The starting design is a 67-residue minibinder that lays two helices and a trailing loop against its target, threonylcarbamoyl-AMP synthase from Mannheimia succiniciproducens.

Target sequence: MELAQIVERLKKNEVVAYPTEAVFGLGCNPNSKSAVEKLLILKQRPVEKGLILVAHKLDLLLPFIDESRLKQSHWQLLTQQYDCPTTWVVPAKLSVPKFITGQFDSVAVRLCTHPAVAQLCEQTGFALTSTSANLSGLPPCKTAQQVRSQFGEFFPVLDMAVGNAVNPSEIRDIFSRQIFRRG

Starting design: MSKAEKRARGKRRLKYTIRQVIRFMKRAKKAGDYAFFAVLRNVLKHLLRRLANGDFDDADFDNPFDD

The binder's first helix rests on target I41 and Q44. Its second runs from target K38 and L42 past F155 to S136, and its tail follows target R45, P46 and K49 toward F180. Below, residues belong to the binder unless marked as the target's, and each trial mutates the template, meaning the best design so far. All structures and changes in binding described here come from computation, not measurement.

## Trial 1

Q: What do H46Y and R50Y do in the second helix?

A: Predicted affinity decreases sharply. Y46 still lies against target L135 and L138 but loses histidine's hydrogen bond to the target S136 backbone, which Y50 now bonds instead. The two rings may fit this loop poorly, though neither mutation can be blamed alone.

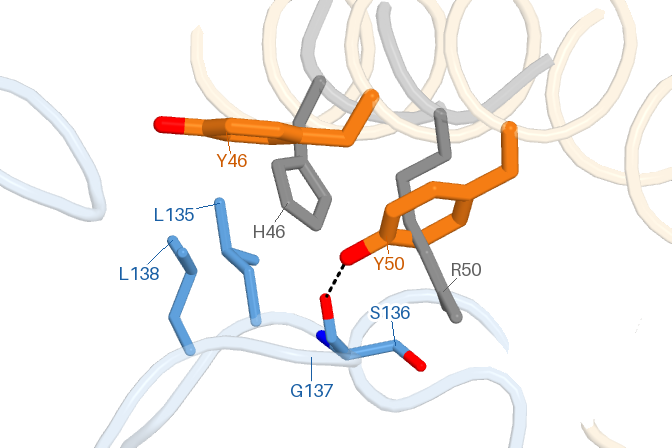
H46Y and R50Y beside target L135, S136 and L138, with old side chains gray, new ones orange and target residues blue. Dashes in these pictures mark polar contacts in a single prediction; the description keeps to bonds found in a majority of the models.

## Trial 2

Q: How do F36Y, H46Q and R50S fare with D67S at the tail's tip?

A: This variant is expected to be a weaker binder. Y36 keeps the old ring's contacts, but Q46 and S50 largely let go of the target S136 loop, and S67 gives up a salt bridge to target R45. These losses may add up.

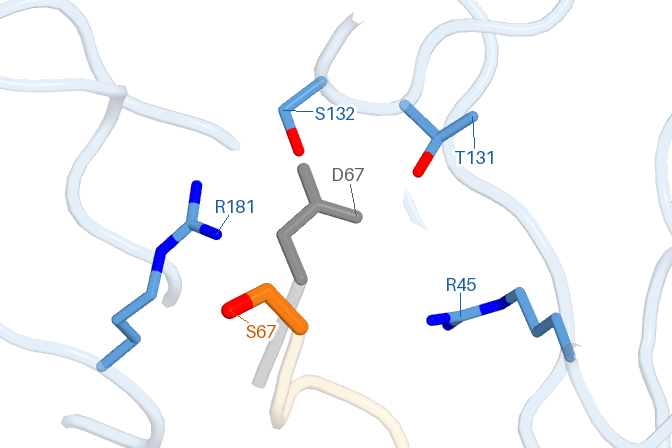
D67S near target R45, T131, S132 and R181.

## Trial 3

Q: What about F24V in the first helix and D33E in the loop after it?

A: Predicted affinity hardly changes. The smaller V24 loses target E37 but still touches I41, while the longer E33 forms a salt bridge with target K38. The effects may be small or may cancel.

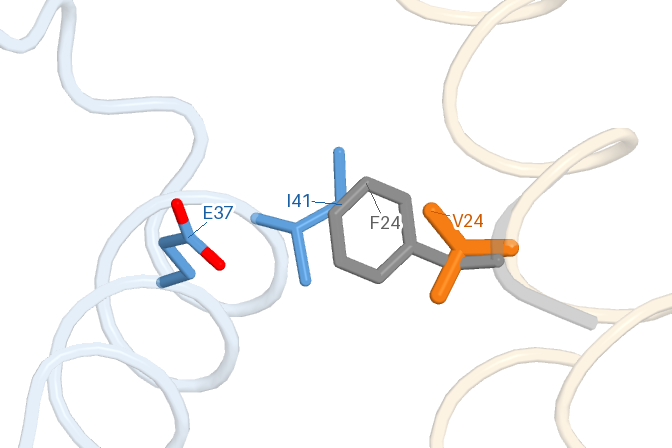
F24V beside target E37 and I41.

## Trial 4

Q: What follows from F24W and F36Q in the helices, plus F61W and N63E in the tail?

A: The design is far less likely to bind, by the model. Both tryptophans reach more of the target, but Q36 leaves target K38 and L42, and E63 loses a backbone hydrogen bond to target K49. Removing the hydrophobic ring at 36 is one plausible cause.

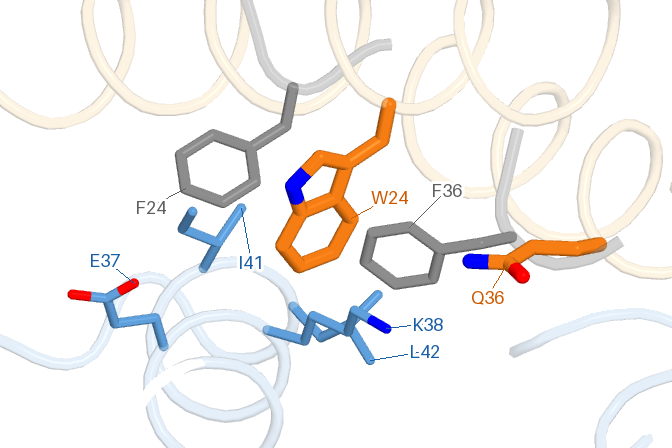
F24W and F36Q with target E37, K38, I41 and L42.

## Trial 5

Q: What do V39Y in the second helix and D66Y in the tail bring?

A: The pair is predicted to bind slightly more tightly, and becomes the template. Where valine touched target L42 and F155, Y39 lies against target F155 and P156 and hydrogen-bonds to the target F154 backbone. Position 66 trades a backbone bond to target K49 for a place among target L51, V89 and F104. This trial alone cannot divide the credit.

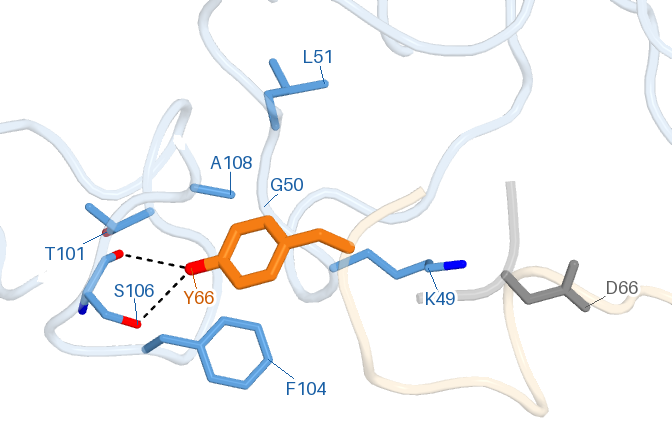
D66Y near target K49, L51, F104 and S106, with the old binder laid onto the new pose.

## Trial 6

Q: What happens when Y66G removes that tail side chain?

A: The mutation is predicted to be harmless. The ring's contacts vanish, and glycine's backbone bonds to target T131 instead. This suggests that the ring contributes little, however well nestled it looks.

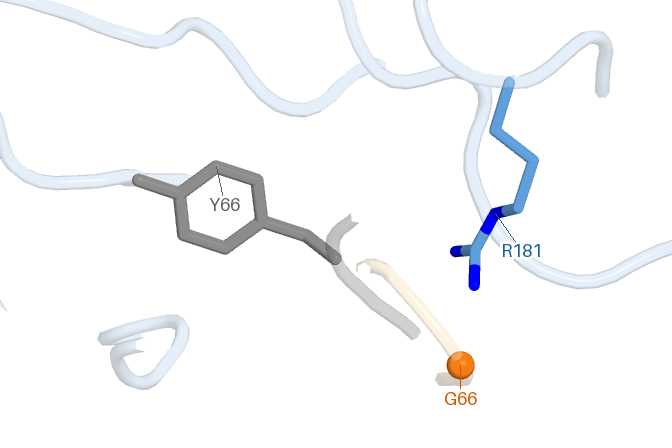
Y66G near target R181, with the old binder laid onto the new pose.

## Trial 7

Q: Does D67Q, which neutralizes the last side chain, matter?

A: Predicted binding stays about level. The salt bridge to target R45 and hydrogen bond to target T131 give way to a backbone bond with target R45 and contact with target R181, which may compensate.

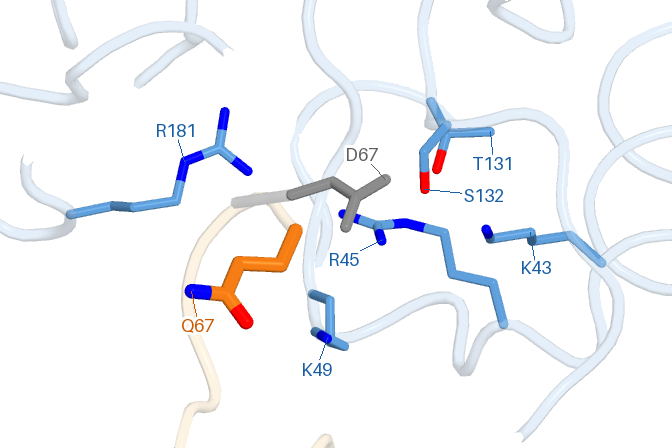
D67Q among target R45, T131, S132 and R181.

## Trial 8

Q: How does Y39I combine with Y66G?

A: The combination is predicted to bind more weakly. I39 touches target L42 and F155, but has no hydroxyl for the target F154 backbone and misses P156. Since Y66G alone is tolerated, suspicion falls on Y39I or on the pairing.

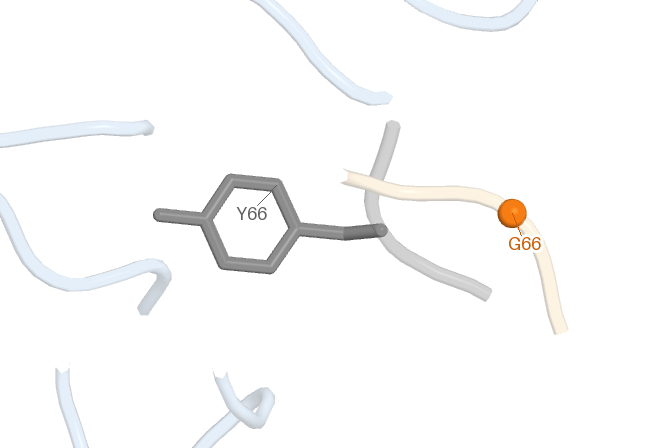
Y66G with the old binder laid onto the new pose and no target residue near enough to draw.

## Trial 9

Q: What does a larger ring do in Y66W?

A: Predicted affinity is essentially unchanged. Tryptophan adds target I52, I171 and F180 to its hydrophobic neighbours and drops the hydrogen bonding to target S106. With glycine and tryptophan faring alike, size seems unimportant here.

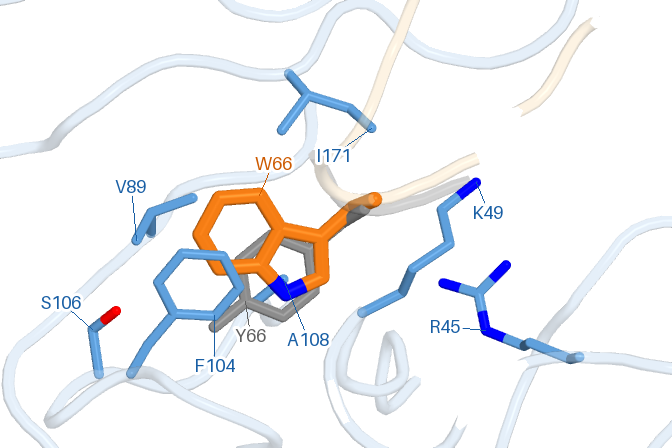
Y66W among target V89, F104, S106 and I171.

## Trial 10

Q: What comes of F36Q and R50Q, toward opposite ends of the second helix?

A: Together they are predicted to be harmful. Q36 hydrogen-bonds to target K38 but no longer covers target I41 and L42, while Q50 still reaches target S136 and adds a bond to Q44. The likelier cost is the uncovered hydrophobic patch, echoing trial 4.

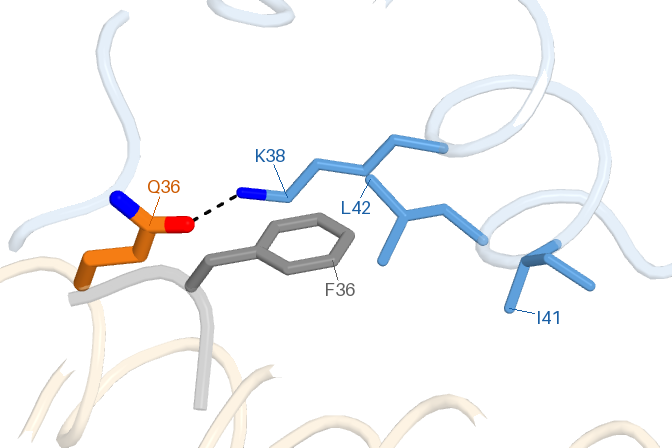
F36Q beside target K38, I41 and L42.

## Trial 11

Q: How does the template respond to R50T and F61L?

A: It is about as likely to bind as before, by the model. Leucine takes over the ring's contact with target P46, while T50 loses hold of target S136. Arginine's hydrogen bond thus looks dispensable, which points further toward F36Q in trial 10.

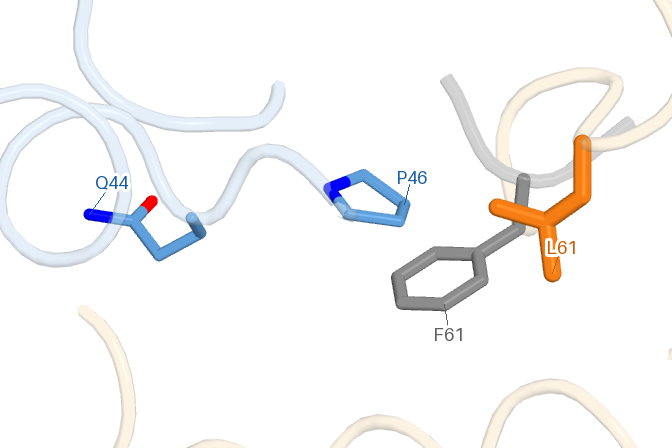
F61L beside target Q44 and P46.

## Trial 12

Q: What if F65I swaps a tail ring for a branched side chain?

A: The swap is predicted to be harmless. Isoleucine keeps the contact with target F180 and also meets target F104, so a nonaromatic hydrophobic residue appears sufficient.

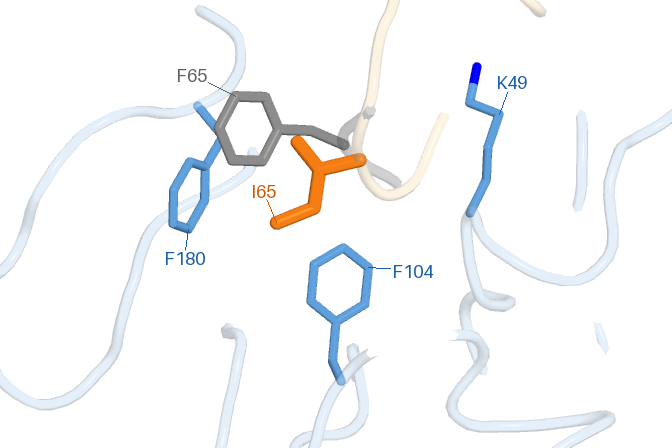
F65I with target K49, F104 and F180.

## Trial 13

Q: How do H46W and R50N fare in the second helix?

A: Predicted affinity holds steady. N50 only grazes target S136, but W46 preserves both the contact with target L135 and L138 and the bond to the S136 backbone. Tryptophan, like histidine, has a ring NH to donate, which may explain the contrast with tyrosine in trial 1.

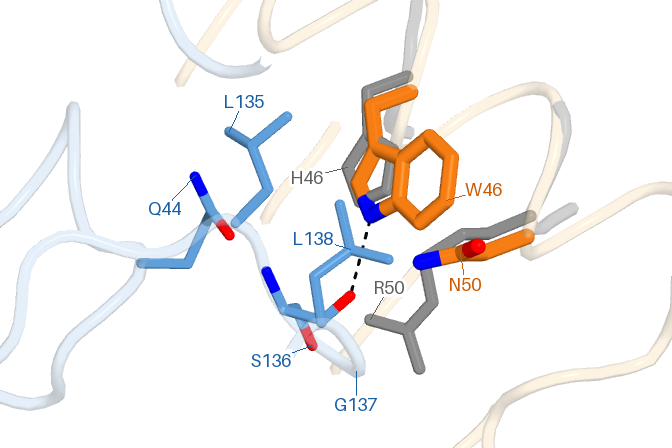
H46W and R50N near target Q44, L135, S136 and L138.

## Trial 14

Q: What does Y39I do by itself?

A: Predicted affinity probably decreases. Isoleucine retains target F155 but loses target P156 and the hydrogen bond to the F154 backbone. Though uncertain, this agrees with trial 8 and suggests that tyrosine's reach and hydroxyl are useful.

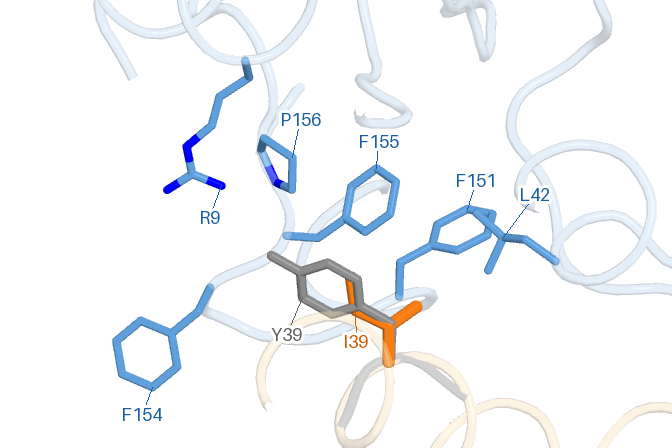
Y39I among target L42, F154, F155 and P156.

## Trial 15

Q: What happens when N42M makes the middle of the second helix less polar?

A: The variant is expected to be a comparable binder. A hydrogen bond to the target Q150 backbone is exchanged for contact with target F151 and G152, apparently an even trade.

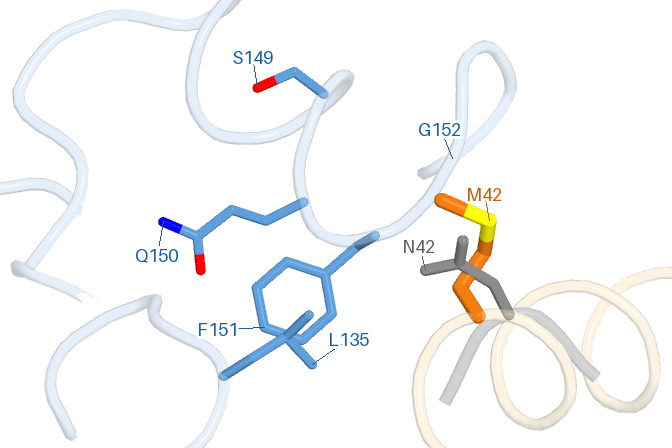
N42M near target Q150, F151 and G152.

## Trial 16

Q: What does adding a hydroxyl through F61Y do in the tail?

A: It is predicted to be helpful, and Y61 joins the template. Either ring rests on target P46, so the residue's own contacts do not explain the gain. Nearby P64 picks up target R45, K49 and F104, hinting that the tail settles differently.

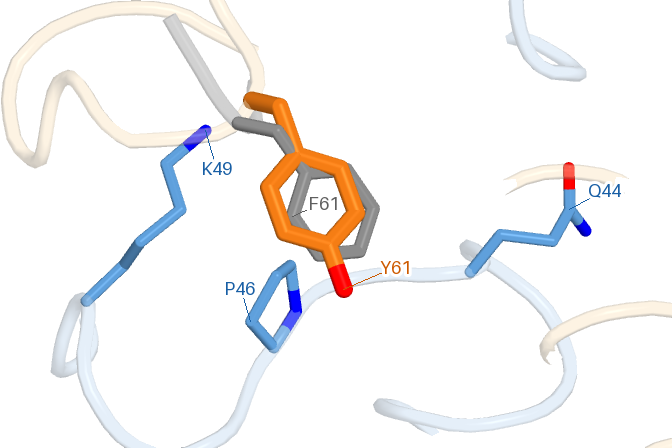
F61Y beside target Q44, P46 and K49.

## Trial 17

Q: What about T17W and Q20L in the first helix, together with R50K and Y66A?

A: Predicted affinity increases slightly, and all four enter the template. Threonine touched only target Q44, whereas W17 also spans target I41, R45 and P46. L20 settles on target I41, which glutamine merely brushed. K50 keeps the bond to target S136, and the A66 backbone bonds to target R45 and K49. Fuller hydrophobic cover may be the reason, but no mutation is isolated.

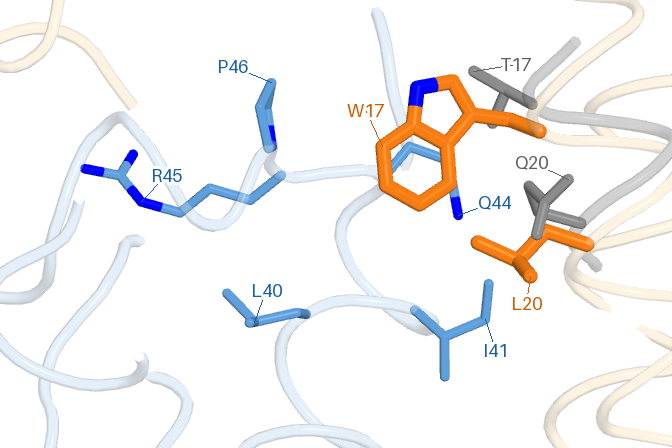
T17W and Q20L with target I41, Q44, R45 and P46.

## Trial 18

Q: How do R13H, L20E and Y39I in the helices fare with F65W in the tail?

A: Predicted binding is about the same. Position 13 has no lasting contact either way, E20 mostly leaves target I41, and I39 again loses the target F154 bond. W65 adds target V89, and R27 gains a salt bridge to target E37. These gains may offset the losses, so Y39 is not essential in every setting.

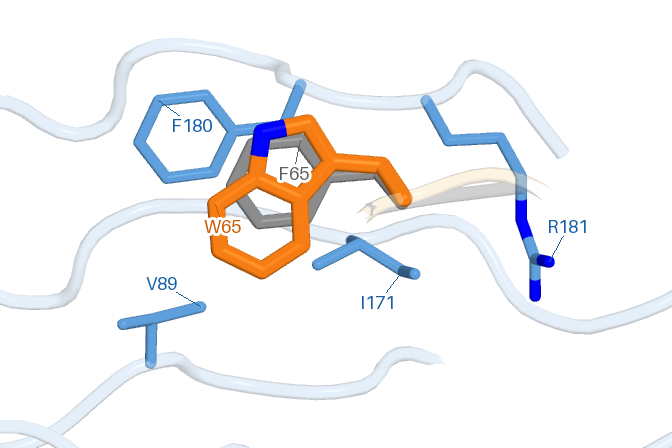
F65W among target V89, I171, F180 and R181.

## Trial 19

Q: What if N63D and D67Q move a negative charge along the tail?

A: The move is predicted to be neutral, and the template stays. Position 63 bonds to target K49 through its backbone, which aspartate preserves. Q67 loses the salt bridge to target R181 but touches target S132 and P168, again suggesting that charge is optional there.

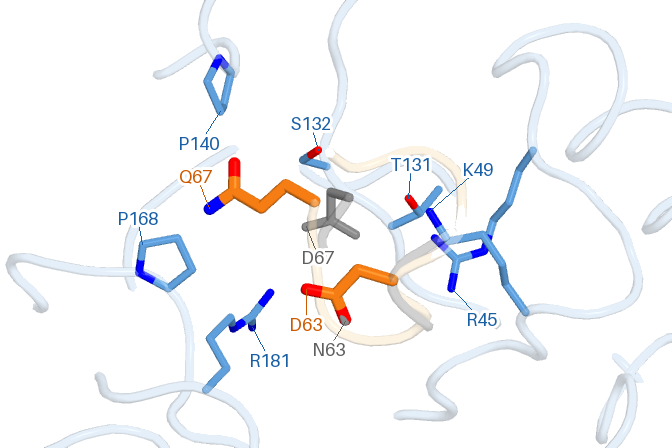
D67Q and N63D near target K49, S132, P168 and R181.

## What the target wants

The best design is the template from trial 17, which differs from the start by T17W, Q20L, V39Y, R50K, F61Y and D66A. It is predicted to bind far more tightly than the start, and its modelled interface is confident.

Final design: MSKAEKRARGKRRLKYWIRLVIRFMKRAKKAGDYAFFAYLRNVLKHLLRKLANGDFDDADYDNPFAD

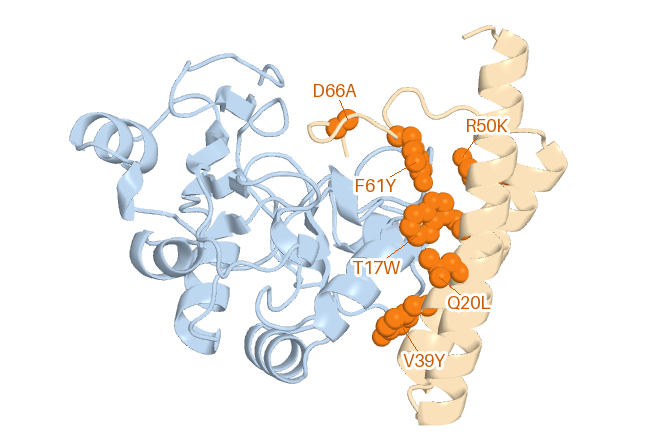
The final complex, with the target pale blue, the binder pale orange and side chains that differ from the start as orange spheres.

The predictions favor hydrophobic cover over target I41 and L42, supplied by F36 along with W17, L20, V21, F24 and L40. They also favor rings that both touch nonpolar side chains and hydrogen-bond to the target's backbone: probably tyrosine at 39, beside target F154 to P156, and histidine or tryptophan at 46, beside target L135 to L138. At 61, over target P46, tyrosine gives the clearest predicted gain from a single mutation.

Much of the remaining tail holds on through its backbone. Position 65 accepts different hydrophobic residues, 66 ranges from glycine to tryptophan, and 67 takes glutamine as readily as aspartate. In the second helix, 50 tolerates lysine, threonine or asparagine. The predictions argue against glutamine at 36, tyrosines at both 46 and 50, and stripping several polar contacts at once, though each warning rests on combined mutations.